Q: What is the target?

A: It is a RatA family toxin of a type II toxin-antitoxin system from Alphaproteobacteria. The site is a largely hydrophobic surface formed by helices, strands and loops.

Q: The target sequence is MITRHSERLRVRHAPSDVFELVSDVERYPEFIPYLTTLRILAQETRGESRVFVAEAVARYRIARERFVTRVVADPTALRVSVNLVEGPFHVLRNVWQMSEREDGSTAIDFELEFQFNNMVLDMLVRANKQRAVQMMIGLFVSEADRRYPVVGNAG

The starting design, a 65-residue minibinder, is EDLAVDFRDFDPGSPRGFALFMDALHDVYRRYARRNGISEDPPRVMLRVFIVFPHFAPADAAERQ

Structure prediction before any mutation:
Amino acid sequence: MITRHSERLRVRHAPSDVFELVSDVERYPEFIPYLTTLRILAQETRGESRVFVAEAVARYRIARERFVTRVVADPTALRVSVNLVEGPFHVLRNVWQMSEREDGSTAIDFELEFQFNNMVLDMLVRANKQRAVQMMIGLFVSEADRRYPVVGNAG
Amino acid sequence: EDLAVDFRDFDPGSPRGFALFMDALHDVYRRYARRNGISEDPPRVMLRVFIVFPHFAPADAAERQ
Repeated sequence: MITRHSERLRVRHAPSDVFELVSDVERYPEFIPYLTTLRILAQETRGESRVFVAEAVARYRIARERFVTRVVADPTALRVSVNLVEGPFHVLRNVWQMSEREDGSTAIDFELEFQFNNMVLDMLVRANKQRAVQMMIGLFVSEADRRYPVVGNAG
Repeated sequence: EDLAVDFRDFDPGSPRGFALFMDALHDVYRRYARRNGISEDPPRVMLRVFIVFPHFAPADAAERQ
């Protein structure tokens, strides 16, 4: 069964800064727990977009997983799209669409689509997916706070 | 039954808060997987949850391989 999640979030940083953070995938191991390495296997420029193929390794306790993603970063659209090229999943879809709010902050329209072949995992993720997304976005927000000025209205 | 993880003092923006969340999910998964006869290794399964959230594209961007 394919699980779909979409969420609109506000981040008190400029859209170009948020886009830079999300598209700078090589630095993800610096602030994302359990992600031990990420290296670019190939990259190219396609129009104004950058296309990366990235190999990543994640560890949790004694477990280790390797996966390969293809990332398309479109600075004109302020969109980062990720596709799973190689890894332990069947269907996987993710989009980060940034846009500017009236106060100069960023709206992120986040879309996620995935499928697990494990019934308990699938049920557990469905029961906790909003919190899981919020925890992950929180890591990005904390890193943005460290890298960039805060903008927009409080609240 | 109730698979929602009970969190009290999680900080979503911190590595420690995230680690507590992942450990809580791991423990719930292990308990219910055993009850349901699922033998997949819990730490390996939890990595799938973790990997899903940061890096995935929509169909309109993904089709060029």

Where do the answers come from?

A: Structures and binding changes alike are computed, not measured. Mutated residues belong to the binder, and the partners they touch belong to the target.

Q: Round 1 changes Leu3 to Ile and Pro15 to Lys. What happens?

A: Loop residue Leu3 rests on target Met123 and Leu124, while Pro15, in the first helix, grazes Pro33 and Leu139. Predicted affinity is essentially unchanged. Ile keeps Leu's contacts, and Lys hydrogen-bonds to the target's Glu30 backbone without evident benefit. The starting design stays.

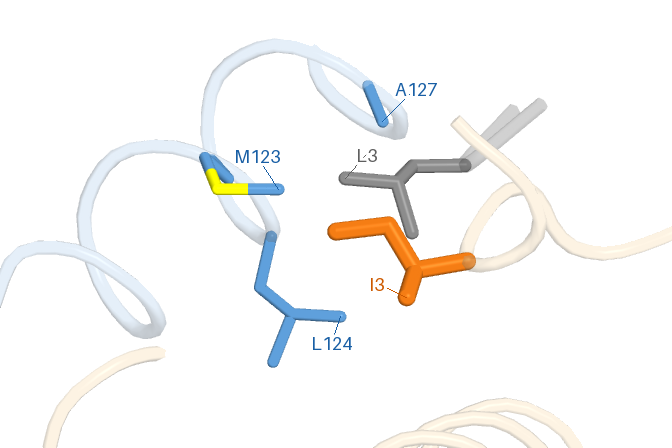
Leu3 to Ile beside target Met123 and Leu124, with the old side chain gray, the new one orange and target residues blue. The close-ups each come from a single predicted structure, whose polar contacts are dashed; the text follows the consensus of the predictions, so the two can differ.

Q: What about Glu40 to Leu with His55 to Asp?

A: Loop residue Glu40 hydrogen-bonds to target Asn118; His55, in the second helix, touches Tyr28 and Val82. The pair is predicted to be harmless. The pose shifts and both contacts fade, suggesting neither is essential. Neither mutation is kept.

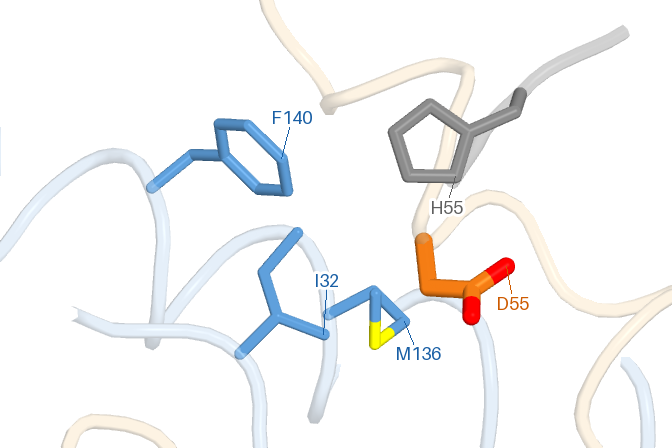
His55 to Asp near target Ile32, Met136 and Phe140, with the old binder overlaid on the new pose.

Q: And Tyr32 to Leu with His55 to Trp?

A: Tyr32, in the first helix, skims target Val120; His55 meets Tyr28 and Val82. Predicted binding holds level. Leu settles against Val120 and Trp against Tyr28 and Phe67, so position 55 seems tolerant of size. The starting design remains.

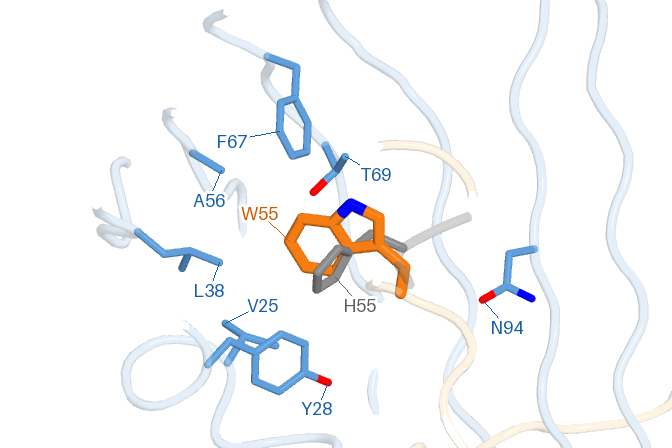
His55 to Trp among target Tyr28, Phe67 and Asn94.

Q: Round 4 changes Pro43 to Asp, Pro54 to Leu and Phe56 to Met. How does it fare?

A: These second-helix residues touch target Arg61, Met136 and Asn94, respectively. Predicted affinity is much higher, making this the best design so far. In a shifted pose, Asp43 adds Tyr60, Leu54 adds Ile32, and Met56 lies against Leu112, Lys129 and Val133. Replacing proline, which lacks a backbone NH, may steady the helix, while flexible Met may suit the nonpolar surface. No single mutation can take the credit.

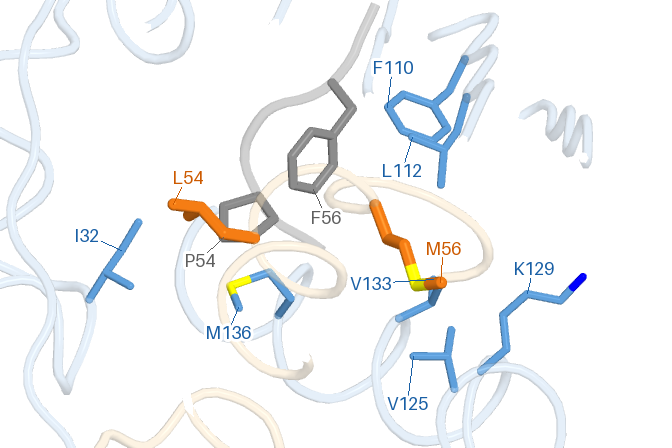
Phe56 to Met and Pro54 to Leu near target Ile32, Leu112, Val133 and Met136, with the old binder overlaid on the new pose.

Q: Building on that, what do Met22 to Phe and His26 to Gln do?

A: In the first helix, Met22 touches target Tyr34, and His26 touches Tyr60 and Arg61. They are predicted to be harmless. Phe adds Tyr60 and Gln hydrogen-bonds to Arg61, but contacts lost elsewhere may offset this. Neither carries forward.

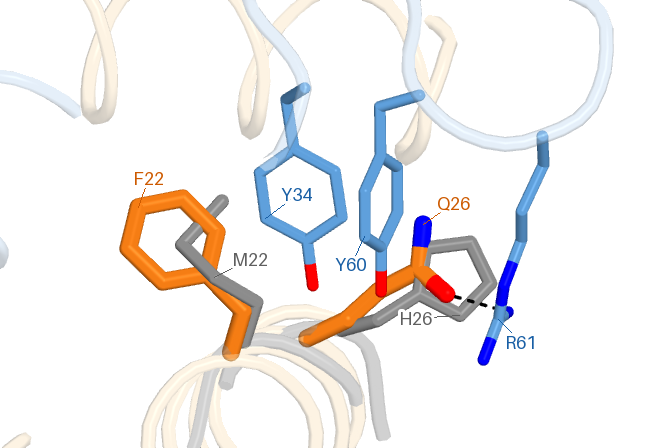
His26 to Gln and Met22 to Phe beside target Tyr34, Tyr60 and Arg61.

Q: How about Gly13 to Tyr, Leu54 to Phe and Met56 to Leu?

A: Gly13's loop backbone hydrogen-bonds to target Ser142. Leu54 touches Ile32 and Met136; Met56 touches Leu112, Lys129 and Val133. The set is predicted to impair binding and is dropped. Leu56 keeps the same partners and Phe54 gains more, but Tyr13 loses the hydrogen bond. The loop may need glycine's flexibility, or Phe may crowd its pocket.

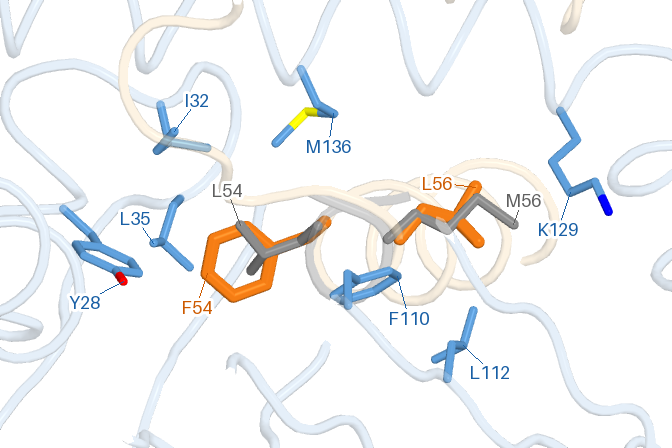
Leu54 to Phe and Met56 to Leu near target Tyr28, Ile32, Leu112 and Met136.

Q: Round 7 brings Asp43 to Trp, Ile51 to Thr and Phe53 to Trp. What follows?

A: Asp43 lies against target Tyr60 and Arg61, Ile51 against Glu65, Phe67 and Phe89, and Phe53 against Val125 and Ala132. This variant is predicted to bind more weakly and is discarded. Both tryptophans add contacts, but Thr51 loses Glu65 and binder Gly13 loses its hydrogen bond. Polar Thr may suit its aromatic neighbors poorly, or the added bulk may disturb the fit.

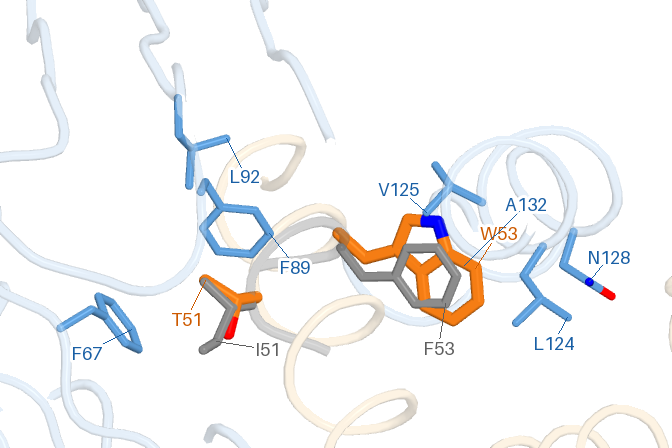
Phe53 to Trp and Ile51 to Thr near target Phe67, Phe89, Val125 and Ala132.

Q: What of Asp43 to Ala with Ala61 to Ser?

A: Asp43 meets target Tyr60 and Arg61; Ala61, in the tail, touches Ile137. Predicted affinity is about the same. Ala43 only brushes its partners and Ser61 has no stable contact, so Asp43's charge seems dispensable. Neither is adopted.

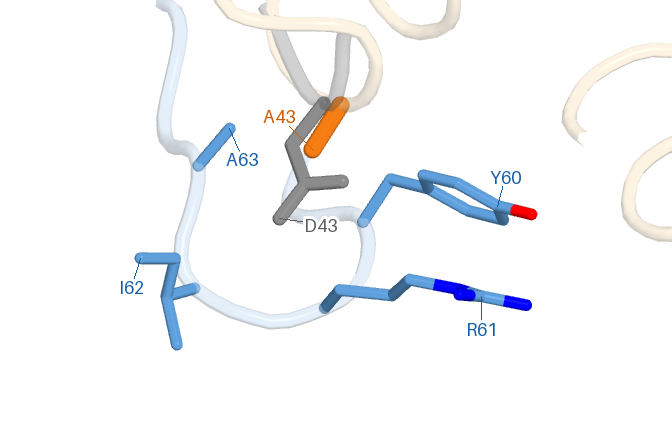
Asp43 to Ala beside target Tyr60 and Arg61.

Q: And Glu40 to Ser with Arg44 to Gly?

A: Glu40 hydrogen-bonds to target Asn118. Arg44, in the second helix, bonds to the Arg64 backbone and forms a salt bridge with Glu65. The pair is predicted to be harmless. All those bonds disappear, but perhaps they contribute little because water competes for them. The round 4 design stays.

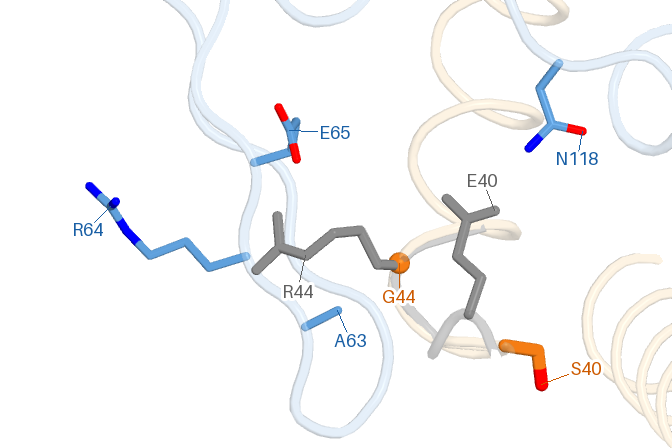
Arg44 to Gly and Glu40 to Ser near target Arg64, Glu65 and Asn118.

Q: Round 10 changes Phe21 to Glu and Leu47 to Phe. What is predicted?

A: Phe21, in the first helix, covers target Arg131, Ala132 and Met135. Leu47, in the second, nestles against Ala58 to Tyr60 and Ala63 to Glu65. Predicted affinity is far lower, and the pair is dropped. The model cannot place the binder reliably, so new contacts are unknown. Burying a charge or overfilling Leu47's site could be responsible.

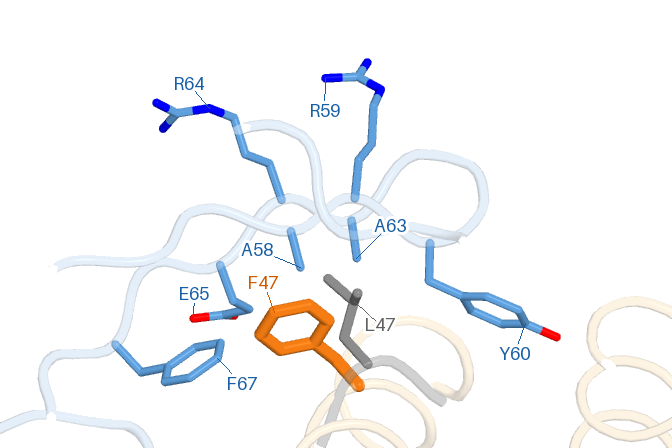
Leu47 to Phe beside target Ala58, Tyr60 and Glu65.

Q: What happens with Ile38 to Val and Val52 to Ala?

A: Loop residue Ile38 grazes target Val120; Val52, in the second helix, touches Phe89, Phe116 and Val125. Predicted binding barely moves. Val38 loses steady contact and Ala52 retains only Phe116, so some trimming appears tolerable. Neither is kept.

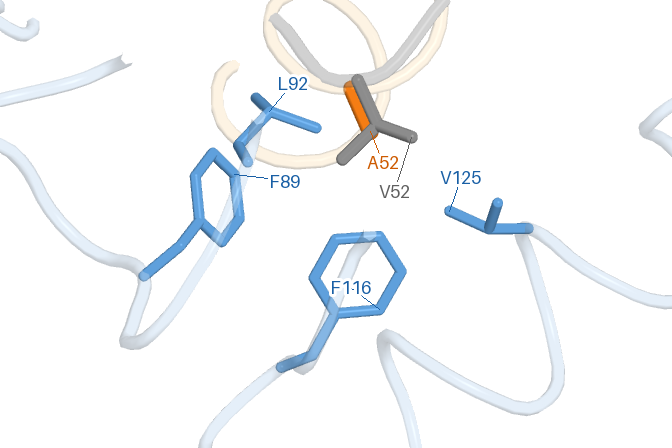
Val52 to Ala among target Phe89, Phe116 and Val125.

Q: And Phe21 to Tyr, Tyr29 to Arg and Pro58 to Leu?

A: Phe21 covers target Arg131, Ala132 and Met135, and first-helix Tyr29 touches Val120 and Leu124. In the tail, Pro58 sits among Leu9, Trp96, Ile108, Phe110 and Ile137. The set is predicted to be very harmful and is discarded. Tyr21 adds a hydrogen bond to Asn128, Arg29 loses Val120, and Leu58 trades Leu9, Ile108 and Phe110 for Phe140. Polar groups on nonpolar surfaces may be costly, but the cause is unresolved.

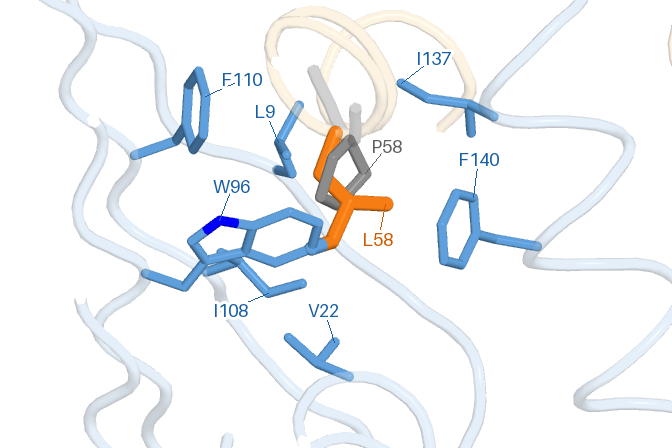
Pro58 to Leu among target Leu9, Trp96, Phe110 and Phe140.

Q: Round 13 changes Ile38 to Tyr and Arg44 to Gln. How does that compare?

A: Ile38 skims target Val120, while Arg44 bonds to Arg64 and Glu65. Predicted affinity is similar, so neither carries forward. Tyr rests on Val120 and Gln hydrogen-bonds to both of Arg44's partners, again suggesting that the salt bridge is optional.

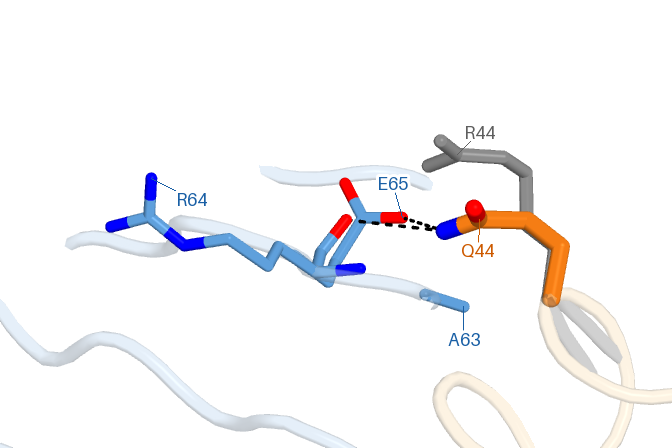
Arg44 to Gln beside target Arg64 and Glu65.

Q: What about Pro12 to Tyr with Glu40 to Tyr?

A: Loop residue Pro12 brushes target Gln134, Met135 and Gly138; Glu40 bonds to Asn118. The pair is predicted to be harmless but is not kept. Tyr12 lies along Arg131 and Met135 and hydrogen-bonds to Gln134, while Tyr40 rests on Asn118. Extra contact from these loops apparently adds little.

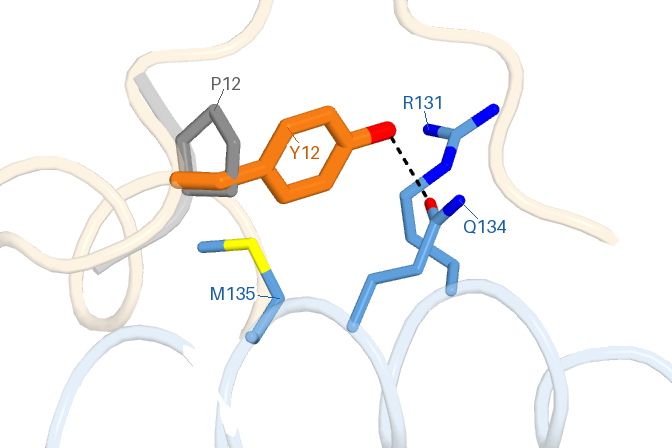
Pro12 to Tyr beside target Arg131, Gln134 and Met135.

Q: And Phe7 to Asp with Ala19 to Arg?

A: Loop residue Phe7 touches target Arg131 and Met135; first-helix Ala19 has a backbone hydrogen bond to Tyr34. The pair is predicted to improve binding, giving a new best design so far. Arg19 keeps that bond and lies against Pro33 and Tyr34. Asp7 only grazes Arg131, but binder Asp6 and Pro12 gain backbone bonds to Arg131 and Leu139. Arginine's long side chain or a resettled loop could explain it.

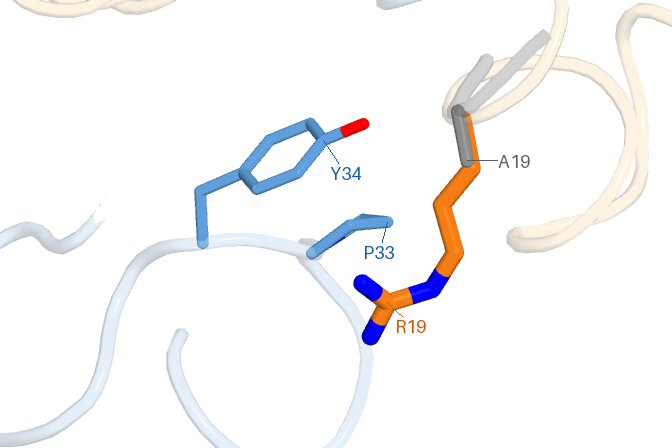
Ala19 to Arg beside target Pro33 and Tyr34.

Q: From there, what do Leu3 to Met, Met56 to Ile and Pro58 to Val do?

A: Leu3 touches target Met123 and Leu124, Met56 touches Leu112, Lys129 and Val133, and Pro58 now touches Trp96. Predicted affinity stays level. Met3 keeps its partners, Ile56 loses Lys129, and Val58 moves to Leu9 and Phe110. These hydrophobic swaps seem roughly equivalent, and none is adopted.

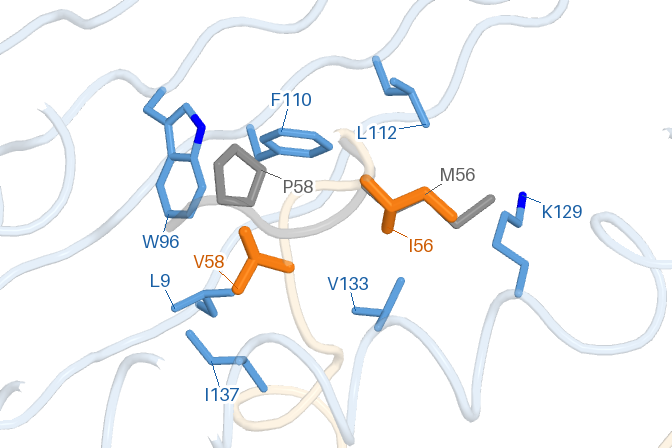
Pro58 to Val and Met56 to Ile near target Leu9, Phe110, Leu112 and Val133, with the old binder overlaid on the new pose.

Q: Round 17 changes Asp7 to Gly, Phe21 to Ile and Arg44 to Glu. What results?

A: Asp7 grazes target Arg131, Phe21 covers Arg131, Ala132 and Met135, and Arg44 bonds to Arg64 and Glu65. Predicted affinity is lower, so the set is dropped. Gly7's backbone bonds to Arg131, Ile21 keeps only Arg131, and Glu44 loses both bonds. Since position 44 tolerates Gly and Gln, losing Phe21's ring is a plausible cause, though Glu44 might also repel target Glu65.

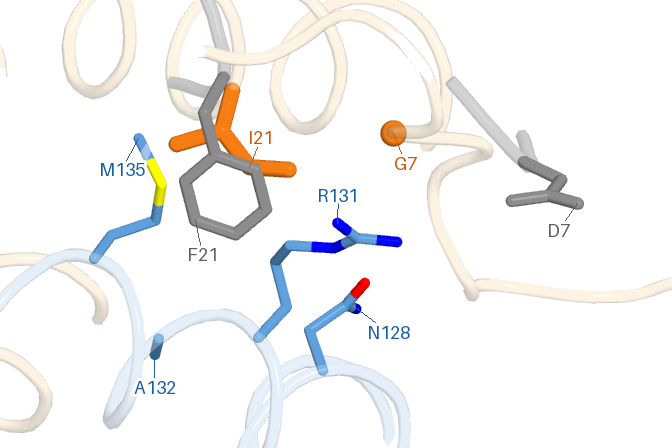
Phe21 to Ile and Asp7 to Gly near target Arg131, Ala132 and Met135.

Q: How about Leu47 to Phe, Leu54 to Ile and Pro58 to Lys?

A: Leu47 nestles against the target stretch from Ala58 to Glu65, Leu54 touches Ile32 and Met136, and Pro58 touches Trp96. The design is predicted to bind more weakly and is discarded. Phe47 keeps its partners, hinting that Glu21 is the bigger problem in round 10. Ile54 trades Ile32 for Phe67, and Lys58 leaves Trp96 for Val133. Beta-branched Ile may suit the helix less well, and Lys brings charge to a nonpolar patch.

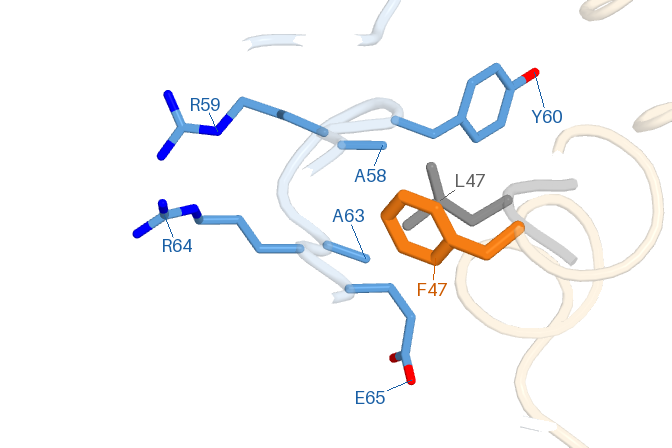
Leu47 to Phe beside target Ala58, Tyr60, Arg64 and Glu65.

Q: And Val49 to Ala with Asp60 to Gly?

A: Val49, in the second helix, touches target Leu121 and Leu124; Asp60, in the tail, touches Val18 and Phe140. The pair is predicted to be helpful and is kept. Ala49 only skims Leu121, Leu124 and Val125, and Gly60 grazes Ile137, so new contacts do not explain the gain. Removing a charge from hydrophobic surroundings may help, as may alanine's preference for helices.

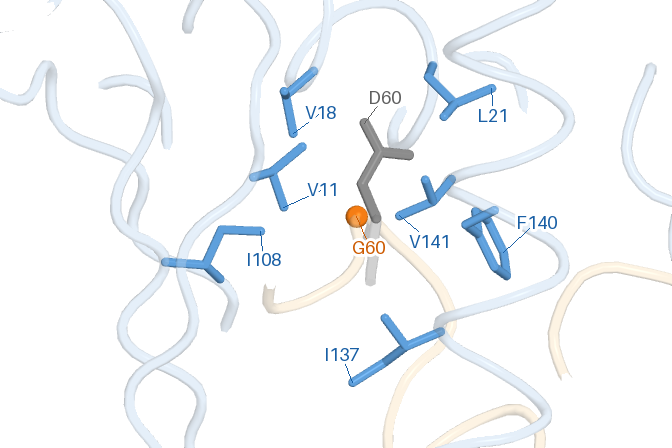
Asp60 to Gly near target Val18, Ile137 and Phe140.

Q: Which design is best overall?

A: The round 19 design, which carries Asp7, Arg19, Asp43, Ala49, Leu54, Met56 and Gly60. Its predicted affinity is far higher than the starting design's, and its interface is modelled with confidence.

Its sequence is EDLAVDDRDFDPGSPRGFRLFMDALHDVYRRYARRNGISEDPDRVMLRAFIVFLHMAPAGAAERQ

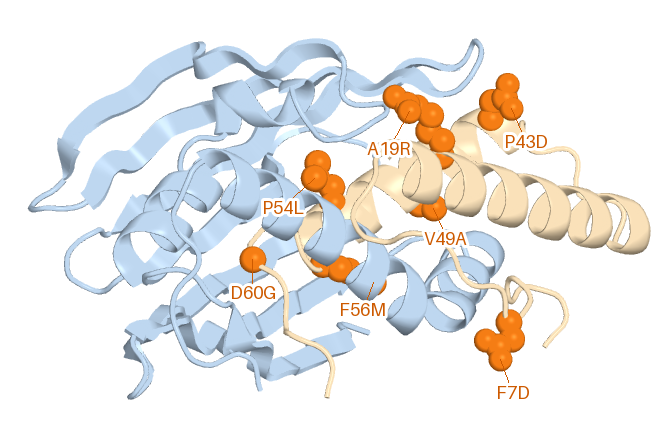
The final complex, with the target pale blue, the binder pale orange and side chains that differ from the start as orange spheres.

Q: What does this target want from a binder?

A: The predictions favor two helices presenting hydrophobic side chains, though grouped mutations leave individual contributions uncertain. In the first, binder Phe18 and Phe21 cover the target around Met135, and Arg19 lies on Pro33 and Tyr34. In the second, Leu47 sits by target Tyr60, Ile51 by Phe67 and Phe89, and Phe50, Phe53 and Leu54 around Ile32, Val125 and Met136. Binder position 56 suits Met or Ile, and small residues suit 49 and 60. Positions 38, 40 and 55 are permissive.

The predictions argue against replacing binder Phe21, Gly13 or Leu54, enlarging Leu47 or Phe53, and putting polar or charged groups on the hydrophobic patches facing positions 29, 51, 58 and 60.